Interviewer: The target is a GIY-YIG domain-containing protein from Alphaproteobacteria.

Target sequence: MKDWFVYVLLNGAHIAYTGIALDVEDRLARHNAGEGAKFTRGRGPWRLAHVEGPLSHGDALRREMAIKRDGAFKRALKRSGV

Starting minibinder sequence: AHLSITPLPKSPNALFTEELDTGEIIQFEVPATKIKDILRLFKELRKKYSYLSSDEFALVFTEEARRRFEVQ

In silico complex, binder last:
Amino acid sequence: MKDWFVYVLLNGAHIAYTGIALDVEDRLARHNAGEGAKFTRGRGPWRLAHVEGPLSHGDALRREMAIKRDGAFKRALKRSGV
Amino acid sequence: AHLSITPLPKSPNALFTEELDTGEIIQFEVPATKIKDILRLFKELRKKYSYLSSDEFALVFTEEARRRFEVQ
Repeated sequence: MKDWFVYVLLNGAHIAYTGIALDVEDRLARHNAGEGAKFTRGRGPWRLAHVEGPLSHGDALRREMAIKRDGAFKRALKRSGV
Repeated sequence: AHLSITPLPKSPNALFTEELDTGEIIQFEVPATKIKDILRLFKELRKKYSYLSSDEFALVFTEEARRRFEVQ
């Protein structure tokens, strides 16, 4: 079943966070409320810089891992006007 | 089908890309401020058209997203 999205967030310091979710808008709101991950707490506000899907859970995890290792992709996102 | 929405360098716009399982690619620009609205549209239409195949749904969703959000 393909229900998952992979997303990348940026904050005002251009720090990137990559994750997966069934509902990206809801997950983003949780990150910005301090209810997301340890990494994202206190570092908001976070904004959505990339989204892709839907994917199976396994494919979303594999894609999340690939993005985390892809410094060039993340640098390109940091150069965007988001 | 596989949707991707990625902000463009030095631009207020993002590139909307839909790649179908057939290999067809549909691309257009949307305002980067509308990415959340596009995801909301995806969720709403998916409920309405739960019986469509992945590519059939992607085409219906993409046509509506283009109509609402494609930059001029």

Every structure and binding outcome here is a computed prediction, not a measurement.

Does I5P in the binder improve binding, or is it a liability?

Designer: It's predicted to be a severe liability. I5, in the binder's first strand, rests against target V51 and forms a backbone hydrogen bond with it. With proline there, no reliable bound arrangement emerges. Proline has no amide hydrogen and restricts the backbone, so it probably disrupts the pairing between binder and target strands.

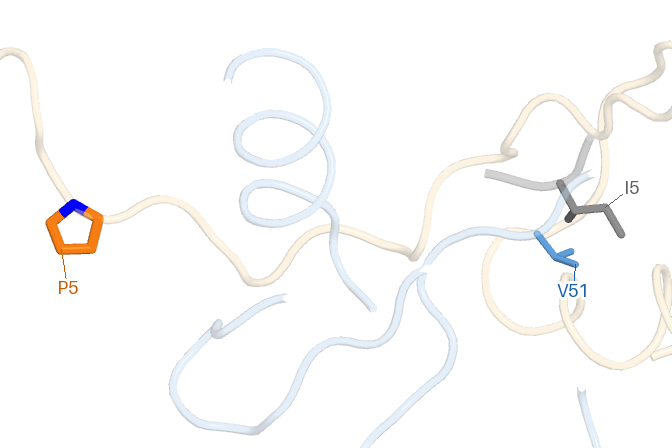
I5P overlaid on the parent's pose, with the old side chain in gray, the new one in orange and target V51 in blue. Here and below, any dashes link polar atoms that lie close in one sampled model; the text goes by what most predictions agree on, which may be fewer bonds.

Interviewer: Is there any binding benefit from F42R?

Designer: Yes, a predicted benefit. In the binder's first helix, F42 lies against target F5 and P54, while arginine keeps only the F5 contact. The contacts alone don't explain the gain, though a positive charge may suit a helix that faces target D3, D23 and E25. This mutant becomes the parent sequence.

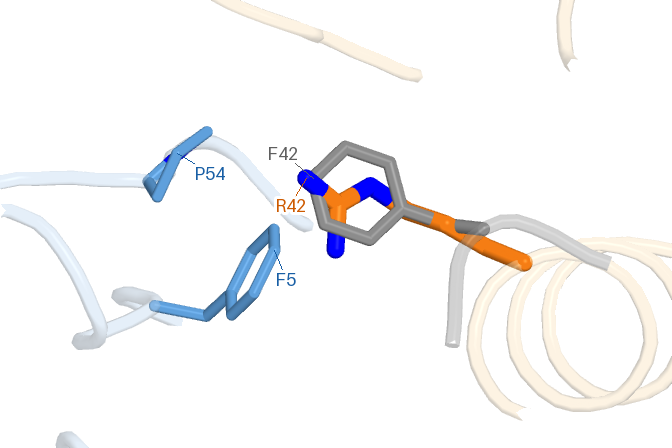
F42R beside target F5 and P54.

Interviewer: Would ordering K36Y give me a better binder than I have now?

Designer: No, the prediction is a worse binder. K36, on the same binder helix, leans on target E25. Tyrosine keeps that contact and reaches target L28 and L48, while binder H2 gains a hydrogen bond to target E52. Losing the positive charge beside an acidic residue may cost more than the added contacts repay, so lysine stays.

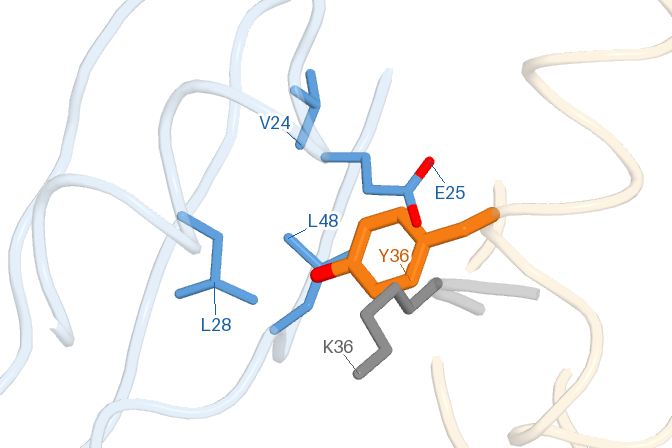
K36Y with target V24, E25, L28 and L48.

Interviewer: Does R42D strengthen how the binder holds onto the target?

Designer: No, modelled binding gets much weaker. Arginine lies against target F5, whereas aspartate hardly reaches it. A short, negative side chain probably covers the aromatic ring poorly and may be repelled by the target's acidic residues. The parent sequence keeps R42.

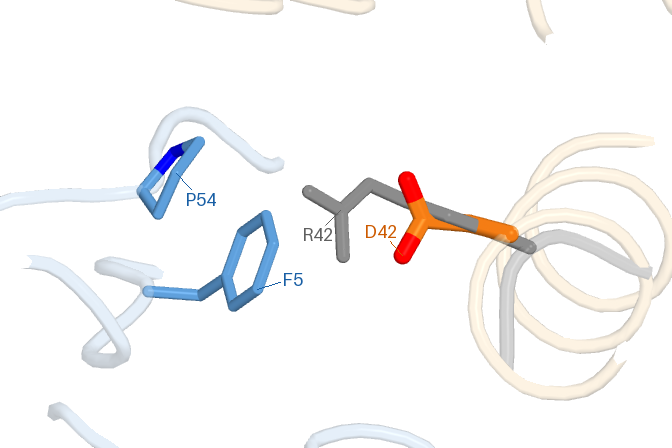
R42D near target F5 and P54.

Interviewer: What happens to binding if we go with L39F?

Designer: It's expected to get far weaker. L39 in the binder's first helix nestles against target V24 and V51. Phenylalanine touches both and adds target F5, but binder K36 loses contact with target E25. My inference is that the ring is too bulky for this hydrophobic site and shifts the helix. Leucine stays.

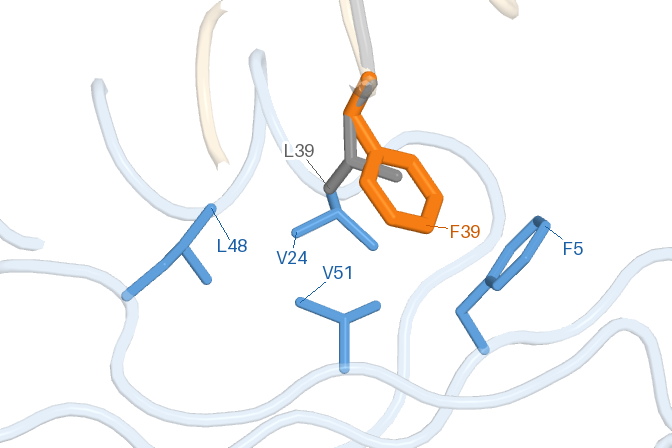
L39F among target F5, V24, L48 and V51.

Interviewer: Does R40K+R42I improve binding, or is it a liability?

Designer: It's a large predicted liability. Binder R40 forms a salt bridge with target E25, which lysine only grazes, and isoleucine at 42 scarcely meets target F5. Binder H2 also stops resting against target E52. Both new side chains may be too short, but their effects can't be separated here. Both arginines remain.

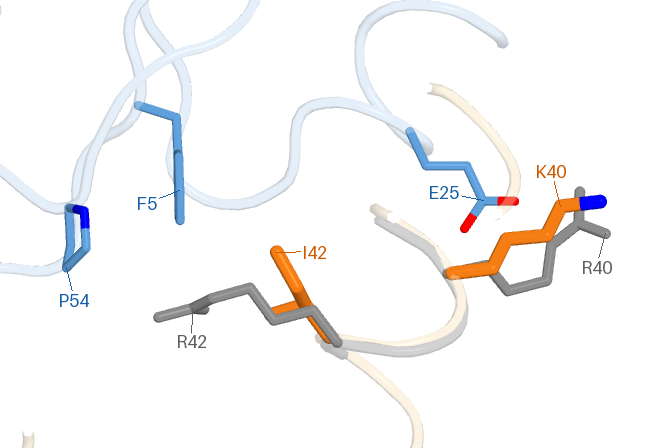
R40K+R42I with target F5, E25 and P54.

Interviewer: Any binding benefit from I5D?

Designer: None, it's computed to be a major liability. Binder I5 makes backbone hydrogen bonds to target H50 and V51 and covers the latter, while the mutant has no dependable placement on the target. Aspartate can still donate a backbone hydrogen bond, but it is a poor strand former and would put charge against a hydrophobic residue. Either could explain the result, and isoleucine stays.

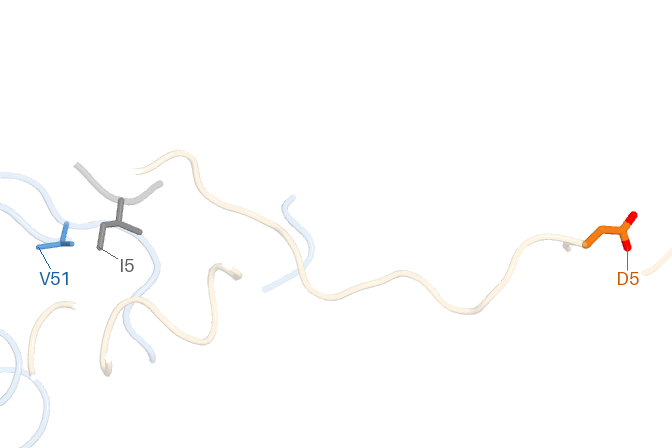
I5D overlaid on the parent's pose beside target V51.

Interviewer: Would ordering L3R give me a better binder?

Designer: No, a far worse one is predicted. Binder L3 pairs its backbone with target G53, and with arginine the position of the whole binder becomes uncertain. That backbone contact doesn't explain why the side chain matters, though leucine may help hold the binder's strand in place. The parent sequence keeps it.

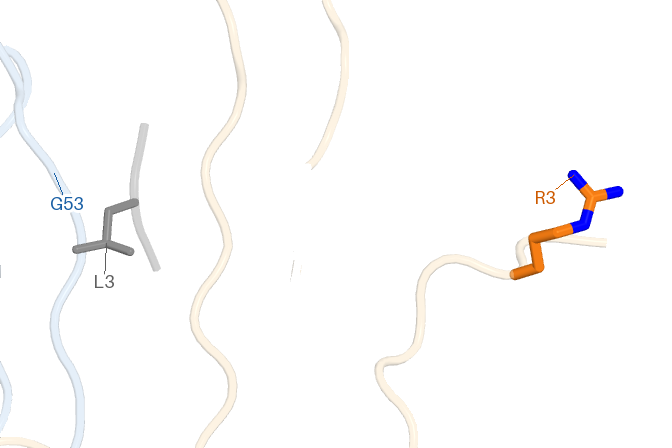
L3R overlaid on the parent's pose beside target G53.

Interviewer: Does K10D+A32V strengthen the binder's hold?

Designer: Yes, it strengthens predicted binding. K10, in a binder loop, only brushes target R79, a like charge. Aspartate forms both a salt bridge and a backbone hydrogen bond with that arginine. In the binder's first helix, valine at 32 settles against target V82, which alanine hardly reaches. Charge pairing and hydrophobic contact could each help, so neither gets sole credit. Both substitutions enter the parent sequence.

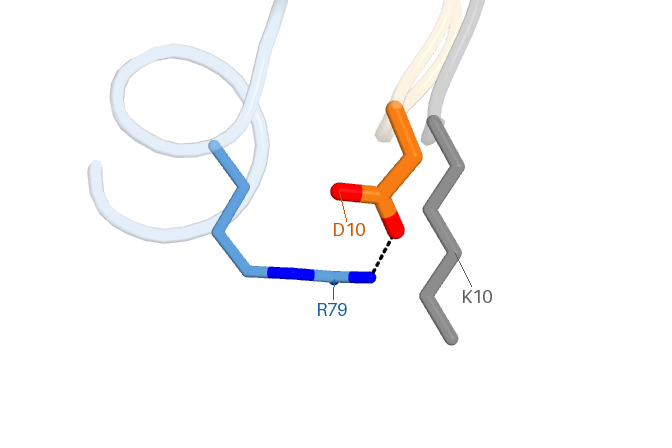
K10D beside target R79.

Interviewer: What happens to binding with H2A?

Designer: It gets weaker in the prediction. H2, near the start of the binder's first strand, lies across target E52, G53 and L55. Alanine retains only a glancing contact with that glycine, and binder T6 loses its contact with target F73. The histidine ring probably helps seat this end of the strand, and it stays.

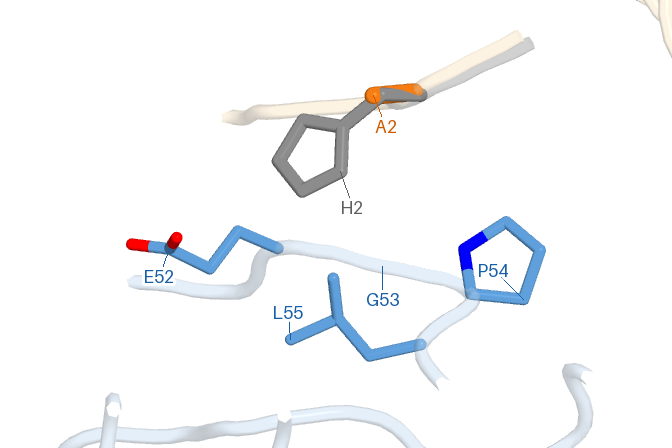
H2A with target E52, G53, P54 and L55.

Interviewer: Is I5Y+R42T an improvement or a liability?

Designer: A severe liability, as modelled. Tyrosine preserves the backbone hydrogen bonds to target H50 and V51 but loses isoleucine's side-chain fit against the valine. Threonine gives up target F5 and finds no stable partner. Elsewhere, binder P9 gains contact with target A76 and R79, and binder I35 with target V51, while binder H2, P7 and K36 lose target G53, S80 and E25, respectively. This suggests a shifted interface, for which either substitution could be responsible. Neither is kept.

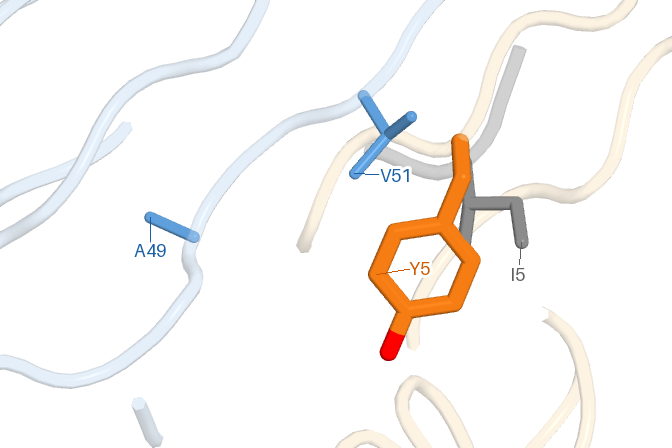
I5Y beside target A49 and V51.

Interviewer: Is there any binding benefit from A1I+P9W?

Designer: None, the pair is a predicted liability. Binder A1 and P9 make only faint contact with the target. Isoleucine now meets target P54, and tryptophan lies against target A76 and R79, but binder D10 loses its backbone hydrogen bond to that arginine. The large ring may displace the loop, although the pair doesn't isolate that effect. The parent sequence is unchanged.

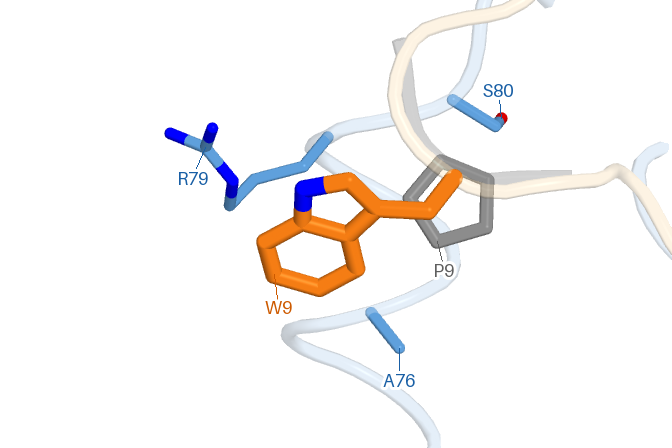
P9W with target A76, R79 and S80.

Interviewer: Would I get a better binder by ordering T6L+P7M?

Designer: No, it's expected to be much worse. In the binder's strand, leucine still touches target H50 and F73 but lacks threonine's hydrogen bond to the histidine. Methionine keeps target A49 and S80, adds a backbone hydrogen bond to that alanine, and trades target L77 and V82 for R47. Binder H2 gains a hydrogen bond to target E52 and binder K36 reaches target L28, while binder K43 loses a salt bridge to target E25. The lost hydrophobic and polar contacts could both matter, and neither substitution carries forward.

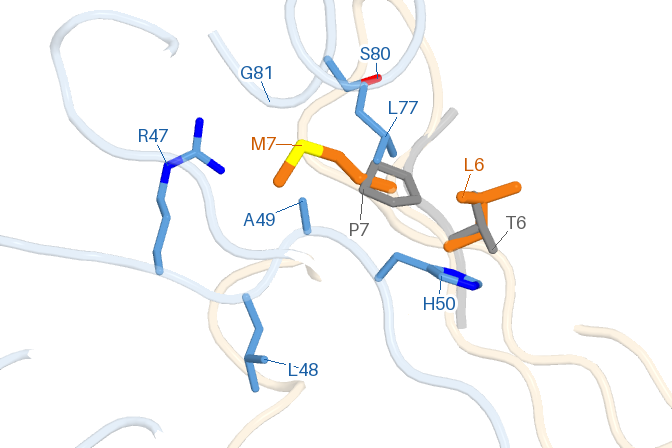
T6L+P7M with target R47, A49, H50, L77 and S80.

Interviewer: Does P7V strengthen how the binder holds on?

Designer: Yes, computed binding is stronger. Valine keeps proline's contacts with target A49, L77, S80 and V82, and its free amide allows a backbone hydrogen bond with that alanine. Methionine makes this bond too, so valine's advantage may lie in extending the strand pairing while still fitting the pocket.

Elsewhere, binder H2 gains a hydrogen bond to target E52, and binder K36 moves from target E25 to L28. Backbone hydrogen bonds from binder I5 to target H50 and binder S11 to target G81 disappear. P7V joins the parent sequence.

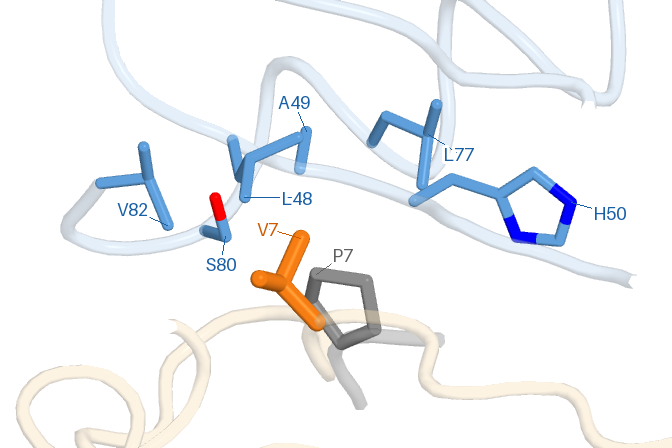
P7V among target A49, L77, S80 and V82.

Interviewer: What happens to binding if we go with T6S?

Designer: Nothing really, it's predicted to be roughly unchanged. Serine keeps the hydrogen bond to target H50 but loses threonine's contact with target F73. That suggests the extra methyl group contributes little here. With no clear gain, the parent sequence keeps T6.

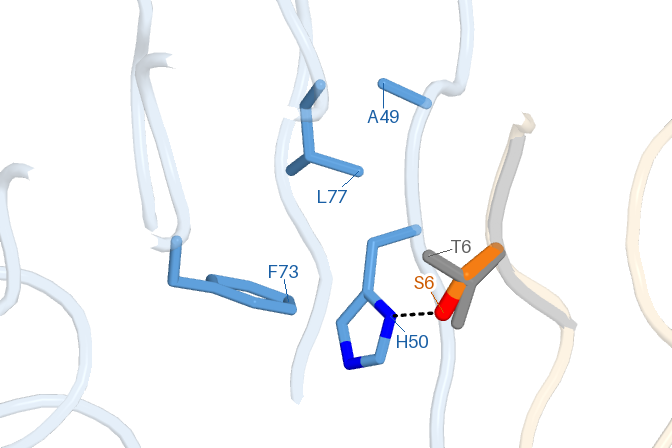
T6S with target A49, H50, F73 and L77.

Interviewer: Does P9E improve binding, or is it a liability?

Designer: Neither, it's neutral in the prediction. Binder P9 skims target A76, R79 and S80, whereas glutamate rests against the arginine and forms a salt bridge. Binder D10 already pairs with that charge, so another acid may add little, or the gain may be offset by a more flexible loop. Proline stays.

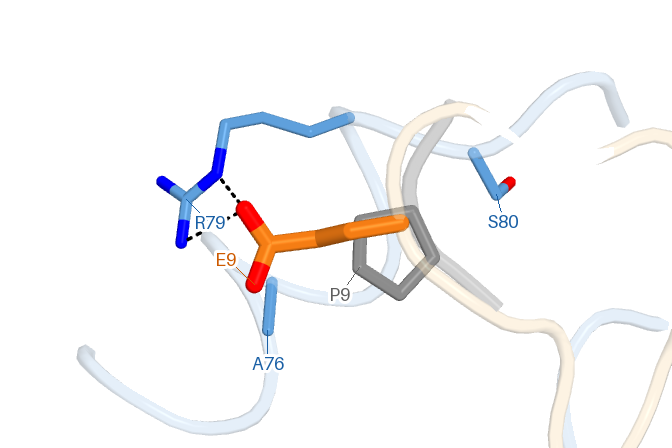
P9E beside target A76, R79 and S80.

Interviewer: Which sequence ranks best overall?

Designer: The one carrying P7V+K10D+A32V+F42R. It's predicted to bind far better than the start, and its interface is modelled with confidence.

Its sequence is: AHLSITVLPDSPNALFTEELDTGEIIQFEVPVTKIKDILRLRKELRKKYSYLSSDEFALVFTEEARRRFEVQ

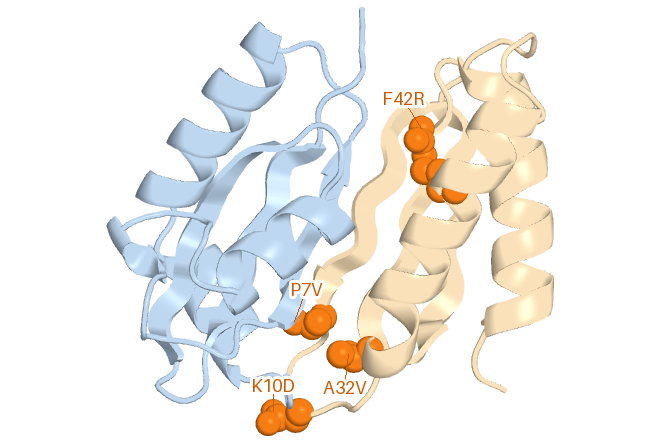
The whole final complex, with the target in pale blue, the binder in pale orange and the side chains that differ from the start as orange spheres.

Interviewer: What does this target want from a binder?

Designer: The predictions favor a binder strand that pairs with the backbone of target G53, V51 and A49. On the binder, that means leucine at 3, isoleucine at 5 and a compact valine at 7, supported by histidine at 2 and a small hydroxyl side chain at 6.

Along the binder's helix, they favor leucine at 39 against target V24 and V51, surrounded by long, positive side chains: lysine at 36, arginine at 40 for target E25 and arginine at 42 over target F5. Binder I35 and K43 also meet target L48 and D23, though no mutant tests them. An acid at binder position 10 for target R79 and valine at 32 for target V82 are favored as a pair.

The predictions argue against proline or aspartate at binder position 5, arginine at 3, aromatic rings at 36 and 39, and short side chains at 42, aspartate being the clearest case. Bulk that merely adds contacts tends to fare poorly, so choose side chains that fit the available space, complement the local charge and preserve the strand pairing.